Side-chain swaps in a nanobody against an Arthrobacter DUF3168 protein

This site on the DUF3168 domain-containing protein from an unclassified Arthrobacter posed a mixed chemical problem. Leucine, phenylalanine and proline lay beside acidic side chains and exposed backbone, so a binder had to cover greasy surface without stranding polar groups away from water. Every structure and binding outcome described here was computed, and none was measured.

Target sequence: MSDALVFPSSRAGLFALIDGTVHEGEPVTACYHLQVDSSASLQGPFPLVHIHGRGGTQGFIDRVERRTIDVYAEGEKAERVLQSITAFICGANIDTPAGFFDSITCDGTPEETDYPSDTLNQATATFMITARPIN

Starting nanobody: DVQLQASGGGSVQAGGSLRLSCVASQNISGFLSLGWYRQVPGSQRERVALIFKKELVYAGSVEGRFTISRDNAKNSIYLQMNNLKPEDSAVYYCRARGRGDYWGQGTQVTVSS

Backbone model:
Amino acid sequence: MSDALVFPSSRAGLFALIDGTVHEGEPVTACYHLQVDSSASLQGPFPLVHIHGRGGTQGFIDRVERRTIDVYAEGEKAERVLQSITAFICGANIDTPAGFFDSITCDGTPEETDYPSDTLNQATATFMITARPIN
Amino acid sequence: DVQLQASGGGSVQAGGSLRLSCVASQNISGFLSLGWYRQVPGSQRERVALIFKKELVYAGSVEGRFTISRDNAKNSIYLQMNNLKPEDSAVYYCRARGRGDYWGQGTQVTVSS
């Protein structure tokens, strides 16, 4: 019946792990898509965590997906929140409502990146999420 | 750092009920997920029921028969198991995961036909 392997959604898994969790004393808001207000400024609430990216590899019976997480917040808070998120989500044997993931690892260290704003900074990190098929 | 003590296992006949308890040494309200898992000899440990934030997730084989719950005031996690079947026989482990990943020592459930 199942000619194609079906894998748990790494995007939904990351969303479940991150959204509403507290980092650096503040709850974060996760999203798949950034939105702007009428003045073209990024809409909050902040800290805002953008989950995106694609790519990865598919092995014999497993799949490694690459996902990028950007954090938007004031000052050094963006990088510190992302560092806290990284320490919180990375690990092995991760159960979520979106499915089971064998591991989540950070592919490089979180770093602040250029963002054209007077008040917000952006930090970014890439994660590798390993899963086995559902079927 | 956090210790989980599982209890409530025992022997019952098919169709019977058991209630498992897991008492934590610390406050459980801050964990991302709380769950029950089971393992039979020679098999991998499998998820039975999970509280993830406010969402409940059950294995298909136990849905409608088992209910996971928590009591934050007592630092406790429960598994109500009704209409037990011989296939439910296993060691049941509780788990709390958040800023750490903690497992209980297990409690044996034996269901005879």

Numbering ran sequentially along each chain, without an antibody scheme. Each variant was made from the best design so far, the template, and compared with it.

The first variant changed binder phenylalanine 52 to tryptophan and lysine 53 to glycine, both in CDR2. Phe52 had rested against target Ala16, Leu17, Thr96 and Pro97, while Lys53 hydrogen-bonded to the backbone of target Ala16 and Asp19. Predicted binding was greatly reduced, and no reliable complex emerged. The larger ring may have crowded the site, and glycine had no side chain to make those bonds.

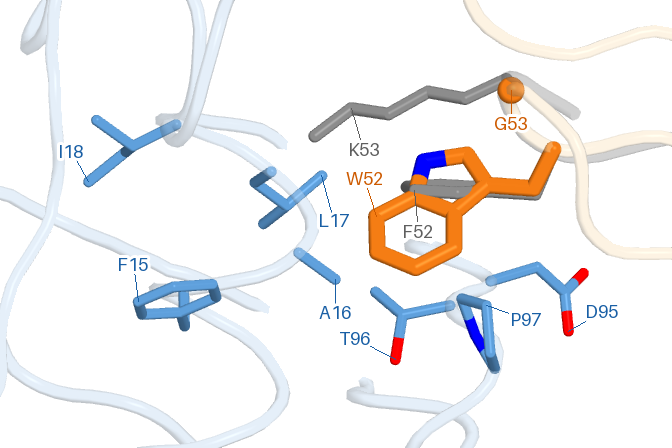
Phenylalanine 52 to tryptophan and lysine 53 to glycine, overlaid on the template's pose, with old side chains gray, new ones orange, and target residues including Ala16, Leu17 and Pro97 blue. Throughout, dashed lines are the polar contacts of just the one model drawn; the discussion ignores those that don't recur across predictions.

Binder phenylalanine 52 to tyrosine altered only that ring between target Leu17 and Pro97. Computed binding fell steeply, leaving the nanobody's placement uncertain. A single hydroxyl was enough, which suggested a snug, nonpolar seat.

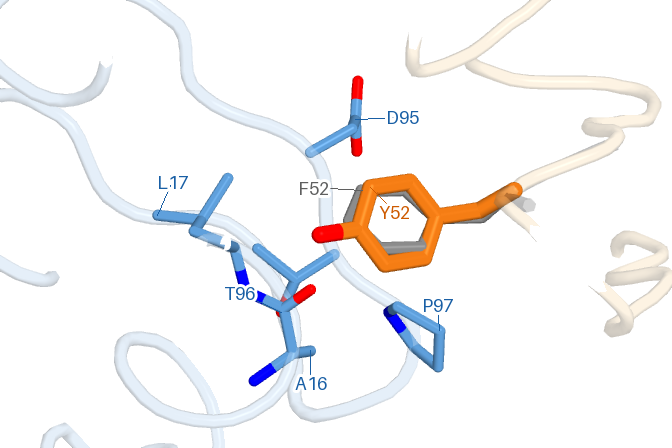
Phenylalanine 52 to tyrosine, overlaid on the template's pose near target Leu17 and Pro97.

Next came binder glutamate 55 to isoleucine in CDR2 with arginine 95 to tyrosine in CDR3. The glutamate had touched target Pro97, and the arginine had bonded to the backbone of target Asn93 and formed a salt bridge with target Asp95. This was a far poorer predicted binder, with no dependable pose. Losing the arginine's polar contacts was a plausible cause, although the swaps were not separated.

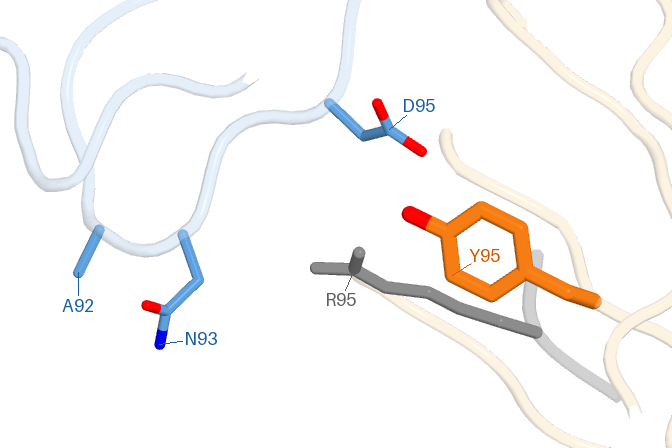
Arginine 95 to tyrosine, near target Ala92, Asn93 and Asp95.

Binder arginine 99 to phenylalanine replaced a CDR3 residue that had hydrogen-bonded to the backbone of target Val22 and leaned on target Phe88. Predicted binding improved, and this became the template. The new ring lay against target His23 and Phe88, where aromatic packing apparently outweighed the lost hydrogen bond.

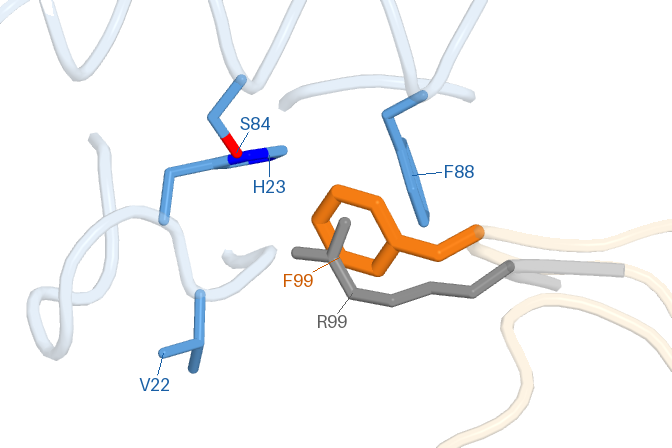
Arginine 99 to phenylalanine, near target Val22, His23 and Phe88.

Binder leucine 32 to proline, in CDR1, was paired with phenylalanine 99 to tyrosine. The leucine had contacted target Leu17 and Phe88, and the ring target His23 and Phe88. Computed binding went down sharply. No trustworthy interface remained to inspect, but proline could have distorted the loop, or the hydroxyl could have fitted poorly.

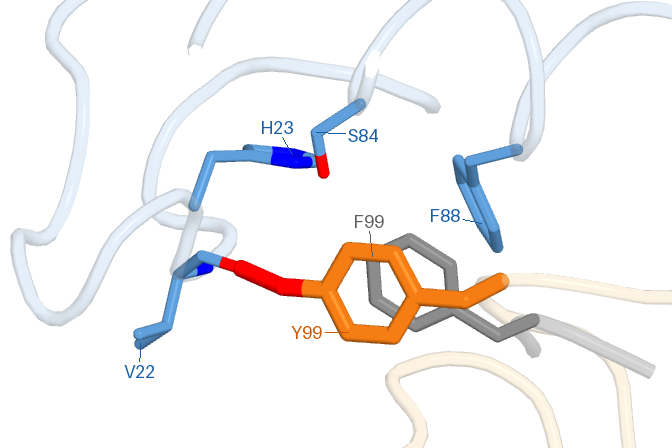
Phenylalanine 99 to tyrosine, near target His23, Ser84 and Phe88.

Another variant changed binder phenylalanine 52 to asparagine and phenylalanine 99 to threonine. These rings had covered the target's Leu17 and Phe88 patches, respectively. Predicted binding was much reduced, and the pose was unresolved. Small polar side chains probably could not replace so much hydrophobic surface.

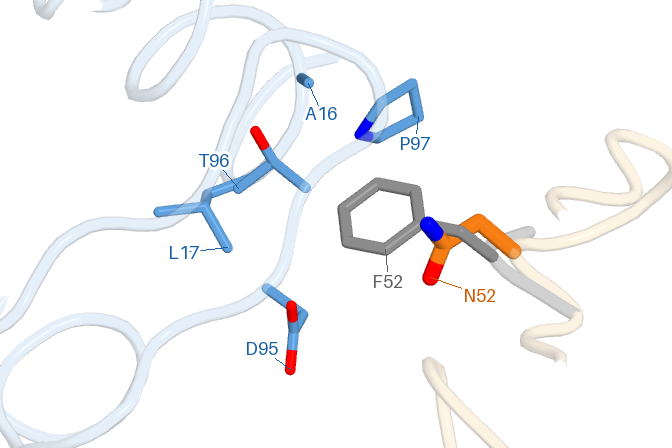
Phenylalanine 52 to asparagine, overlaid on the template's pose near target Ala16, Leu17 and Pro97.

Binder leucine 32 to isoleucine moved the branch point of the side chain touching target Leu17 and Phe88. Computed binding went up, and the swap was carried forward. Ile32 kept the same partners, while binder Phe99 lost touch with target His23, so the contacts did not explain the gain.

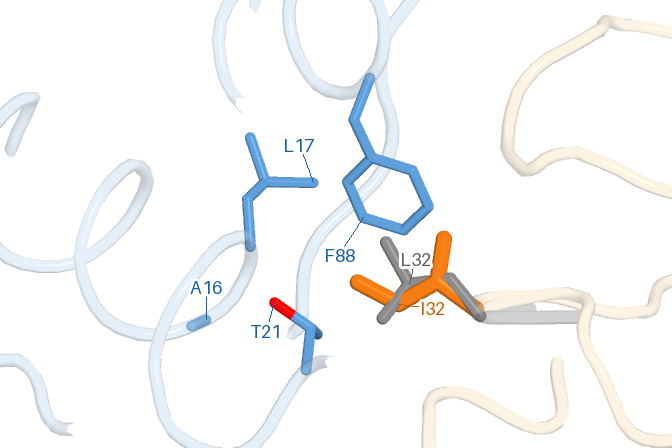
Leucine 32 to isoleucine, near target Leu17 and Phe88.

Binder glutamate 55 to aspartate shortened the acid resting on target Pro97. Predicted binding was essentially unchanged, and the template kept glutamate. The aspartate only grazed the proline, suggesting that this contact contributed little.

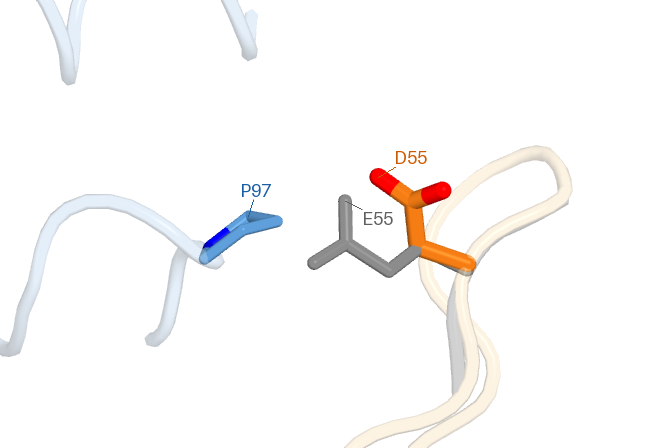
Glutamate 55 to aspartate, beside target Pro97.

In the binder's CDR2, lysine 54 to threonine came with valine 57 to isoleucine. Neither old residue touched the target consistently in the template. The variant was a better predicted binder, and both swaps were kept. Ile57 reached target Pro97, while Thr54 made no lasting contact. Elsewhere, binder Leu50 settled against target Asp95 and binder Phe99 regained target His23. Isoleucine's extra carbon may have helped seat the interface, but an indirect effect of threonine could not be excluded.

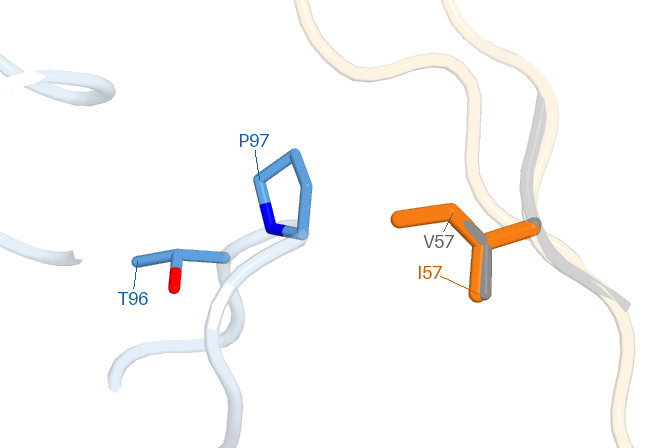
Valine 57 to isoleucine, near target Thr96 and Pro97.

Binder isoleucine 32 to valine was combined with leucine 50 to tyrosine in CDR2. The isoleucine had met target Leu17 and Phe88, and the leucine target Asp95. Computed binding dropped a long way. Tyr50 stayed against Asp95 and hydrogen-bonded to the backbone of target Thr96, and binder Arg95 regained its salt bridge. However, Val32 lost target Leu17 and binder Ile57 lost target Pro97. The added contacts seemingly did not repay the lost packing.

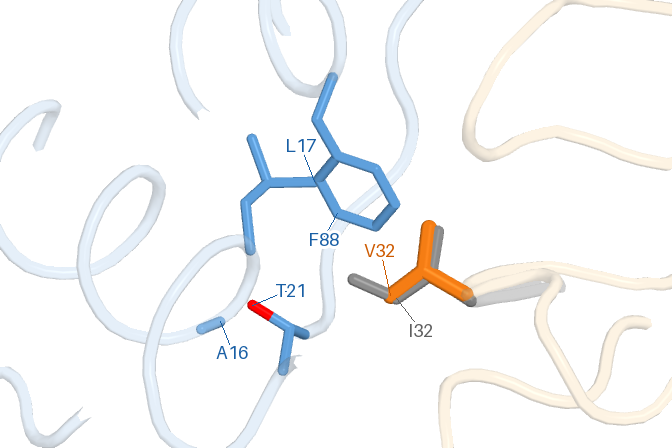
Isoleucine 32 to valine, near target Leu17 and Phe88.

Binder lysine 53 to tyrosine accompanied aspartate 101 to glycine in CDR3. The lysine had bonded to the target backbone at Ala16 and Asp19, whereas the aspartate merely brushed target Ala92. The result was a much poorer predicted binder that could not be placed with confidence. Tyrosine probably could not mimic the lysine's bonds, and glycine may have loosened CDR3.

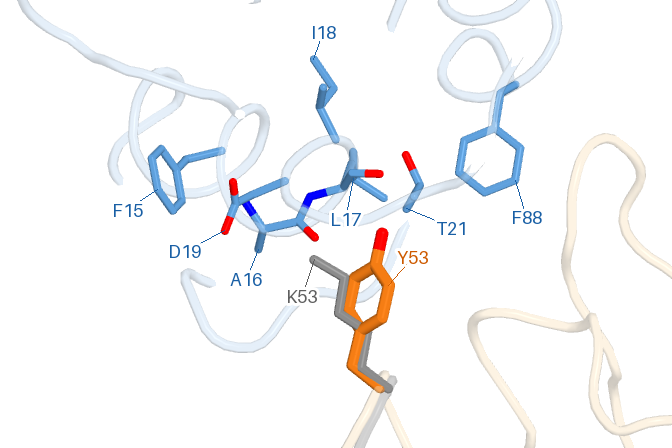
Lysine 53 to tyrosine, overlaid on the template's pose near target Ala16 and Asp19.

Binder arginine 97 to isoleucine changed a CDR3 residue that lay along target Ile94 and by now also hydrogen-bonded to the backbone of target Ile89 and Cys90. Predicted binding was severely reduced, with no settled pose. A short hydrocarbon presumably could not stand in for arginine's reach and hydrogen-bond donors.

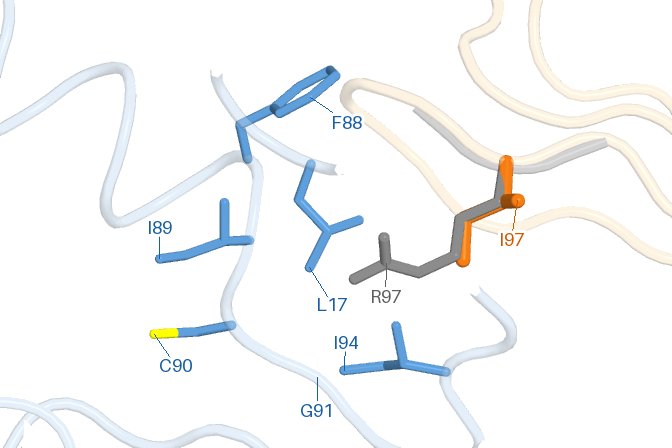
Arginine 97 to isoleucine, overlaid on the template's pose near target Ile89, Cys90 and Ile94.

Binder isoleucine 32 to leucine and glutamate 55 to glutamine altered the contacts with target Leu17 and Phe88, and with target Pro97, respectively. Computed binding went far down. Both new residues kept those partners, but binder Leu50 left target Asp95 and binder Arg97 lost its bond to target Cys90, hinting at a shift in seating. This agreed with the earlier preference for isoleucine, although glutamine's share was unknown.

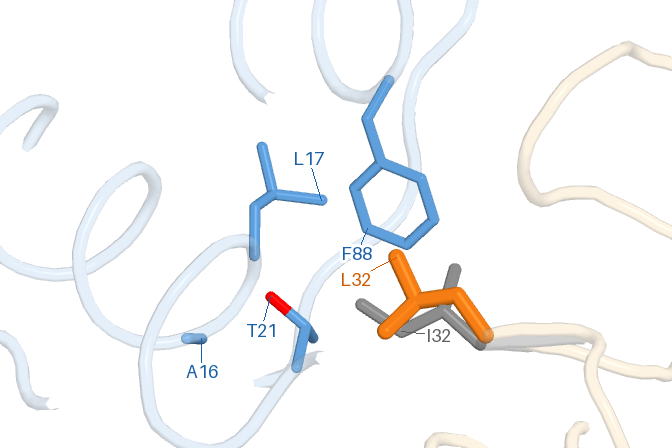
Isoleucine 32 to leucine, near target Leu17 and Phe88.

Binder phenylalanine 99 to leucine replaced a ring that now spanned target His23, Ser84 and Phe88. Predicted binding was reduced. Leucine reached only Phe88, and binder Leu50 slipped off target Asp95. The patch appeared to reward a broad ring over hydrophobicity alone.

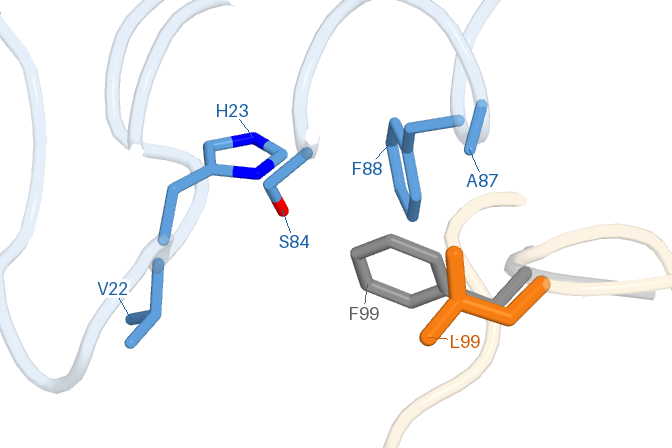
Phenylalanine 99 to leucine, near target His23, Ser84 and Phe88.

Binder isoleucine 32 to leucine was then paired with phenylalanine 52 to proline. Both old residues had touched target Leu17, with the ring also bridging to target Pro97. Computed binding fell heavily, and no convincing complex formed. Proline likely left the ring's seat empty and may have bent CDR2, adding to any cost of leucine.

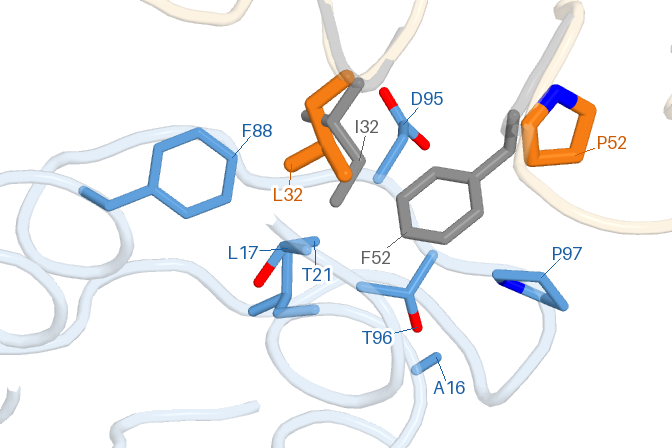
Isoleucine 32 to leucine and phenylalanine 52 to proline, overlaid on the template's pose near target Leu17, Phe88 and Pro97.

Binder isoleucine 32 to tyrosine and phenylalanine 99 to tyrosine changed the residues flanking target Phe88. This made a far poorer predicted binder. Tyr32 still met target Leu17 and Phe88, while Tyr99 hydrogen-bonded to target Ser84 and lay against Ala87 and Phe88. Binder Lys53 and Arg95 gained contacts, but binder Arg97 lost its backbone bonds and binder Leu50 lost target Asp95. The added bulk may have displaced the nanobody.

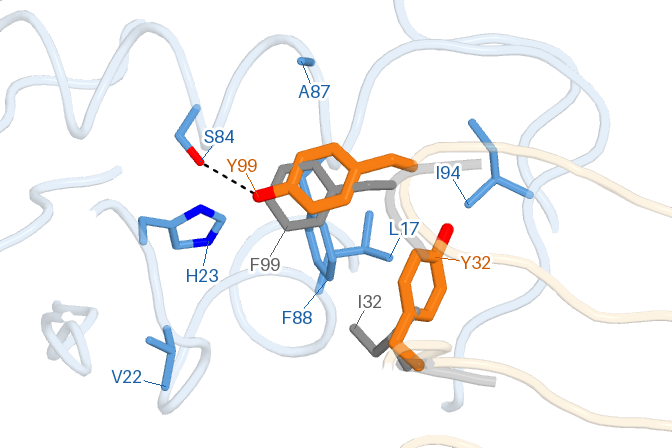
Isoleucine 32 to tyrosine and phenylalanine 99 to tyrosine, near target Leu17, Ser84 and Phe88.

Binder leucine 50 to glutamate replaced the side chain lying against target Asp95. Predicted binding was greatly reduced, without a credible pose. Repulsion between neighboring carboxylates was the likely reason.

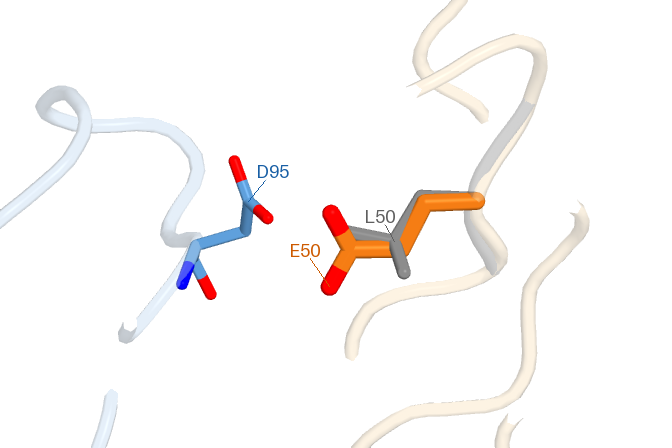
Leucine 50 to glutamate, overlaid on the template's pose beside target Asp95.

The best design overall carried leucine 32 to isoleucine, lysine 54 to threonine, valine 57 to isoleucine and arginine 99 to phenylalanine. It was a far better predicted binder than the start, with a confidently modelled interface.

Final nanobody: DVQLQASGGGSVQAGGSLRLSCVASQNISGFISLGWYRQVPGSQRERVALIFKTELIYAGSVEGRFTISRDNAKNSIYLQMNNLKPEDSAVYYCRARGFGDYWGQGTQVTVSS

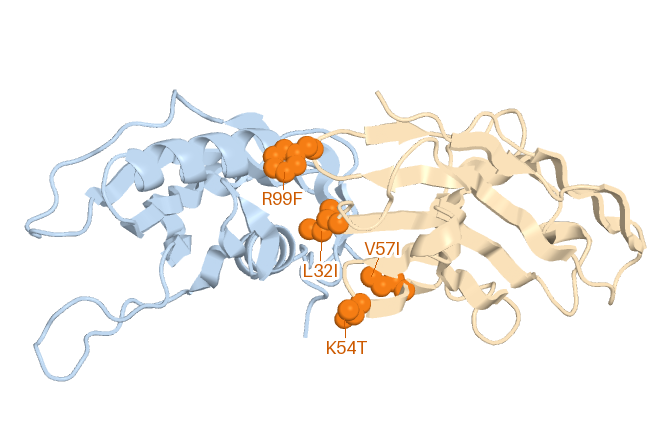
The whole final complex, with the target pale blue, the binder pale orange and side chains that differ from the start as orange spheres.

Against this target, the predictions favored closely fitted hydrophobic side chains on the binder: Phe52 between target Leu17 and Pro97, Ile32 across target Leu17 and Phe88, and Phe99 over target His23, Ser84 and Phe88. Binder Ile57, favored together with Thr54, extended the packing at target Pro97, where binder position 55 accepted either acid. Around this core, the preferred design kept Lys53, Arg95 and Arg97 bonded to target backbone, though only Arg97 was swapped alone. It met target Asp95 with Leu50, a hydrogen bond from Tyr37 and a salt bridge from Arg47, the last two being framework residues that were never varied. The predictions argued against a hydroxyl on the binder's ring at 52, leucine in place of the ring at 99, a short hydrocarbon at 97 and an acid at 50. Every variant that introduced a tyrosine also had much lower computed binding, even when it made a new hydrogen bond.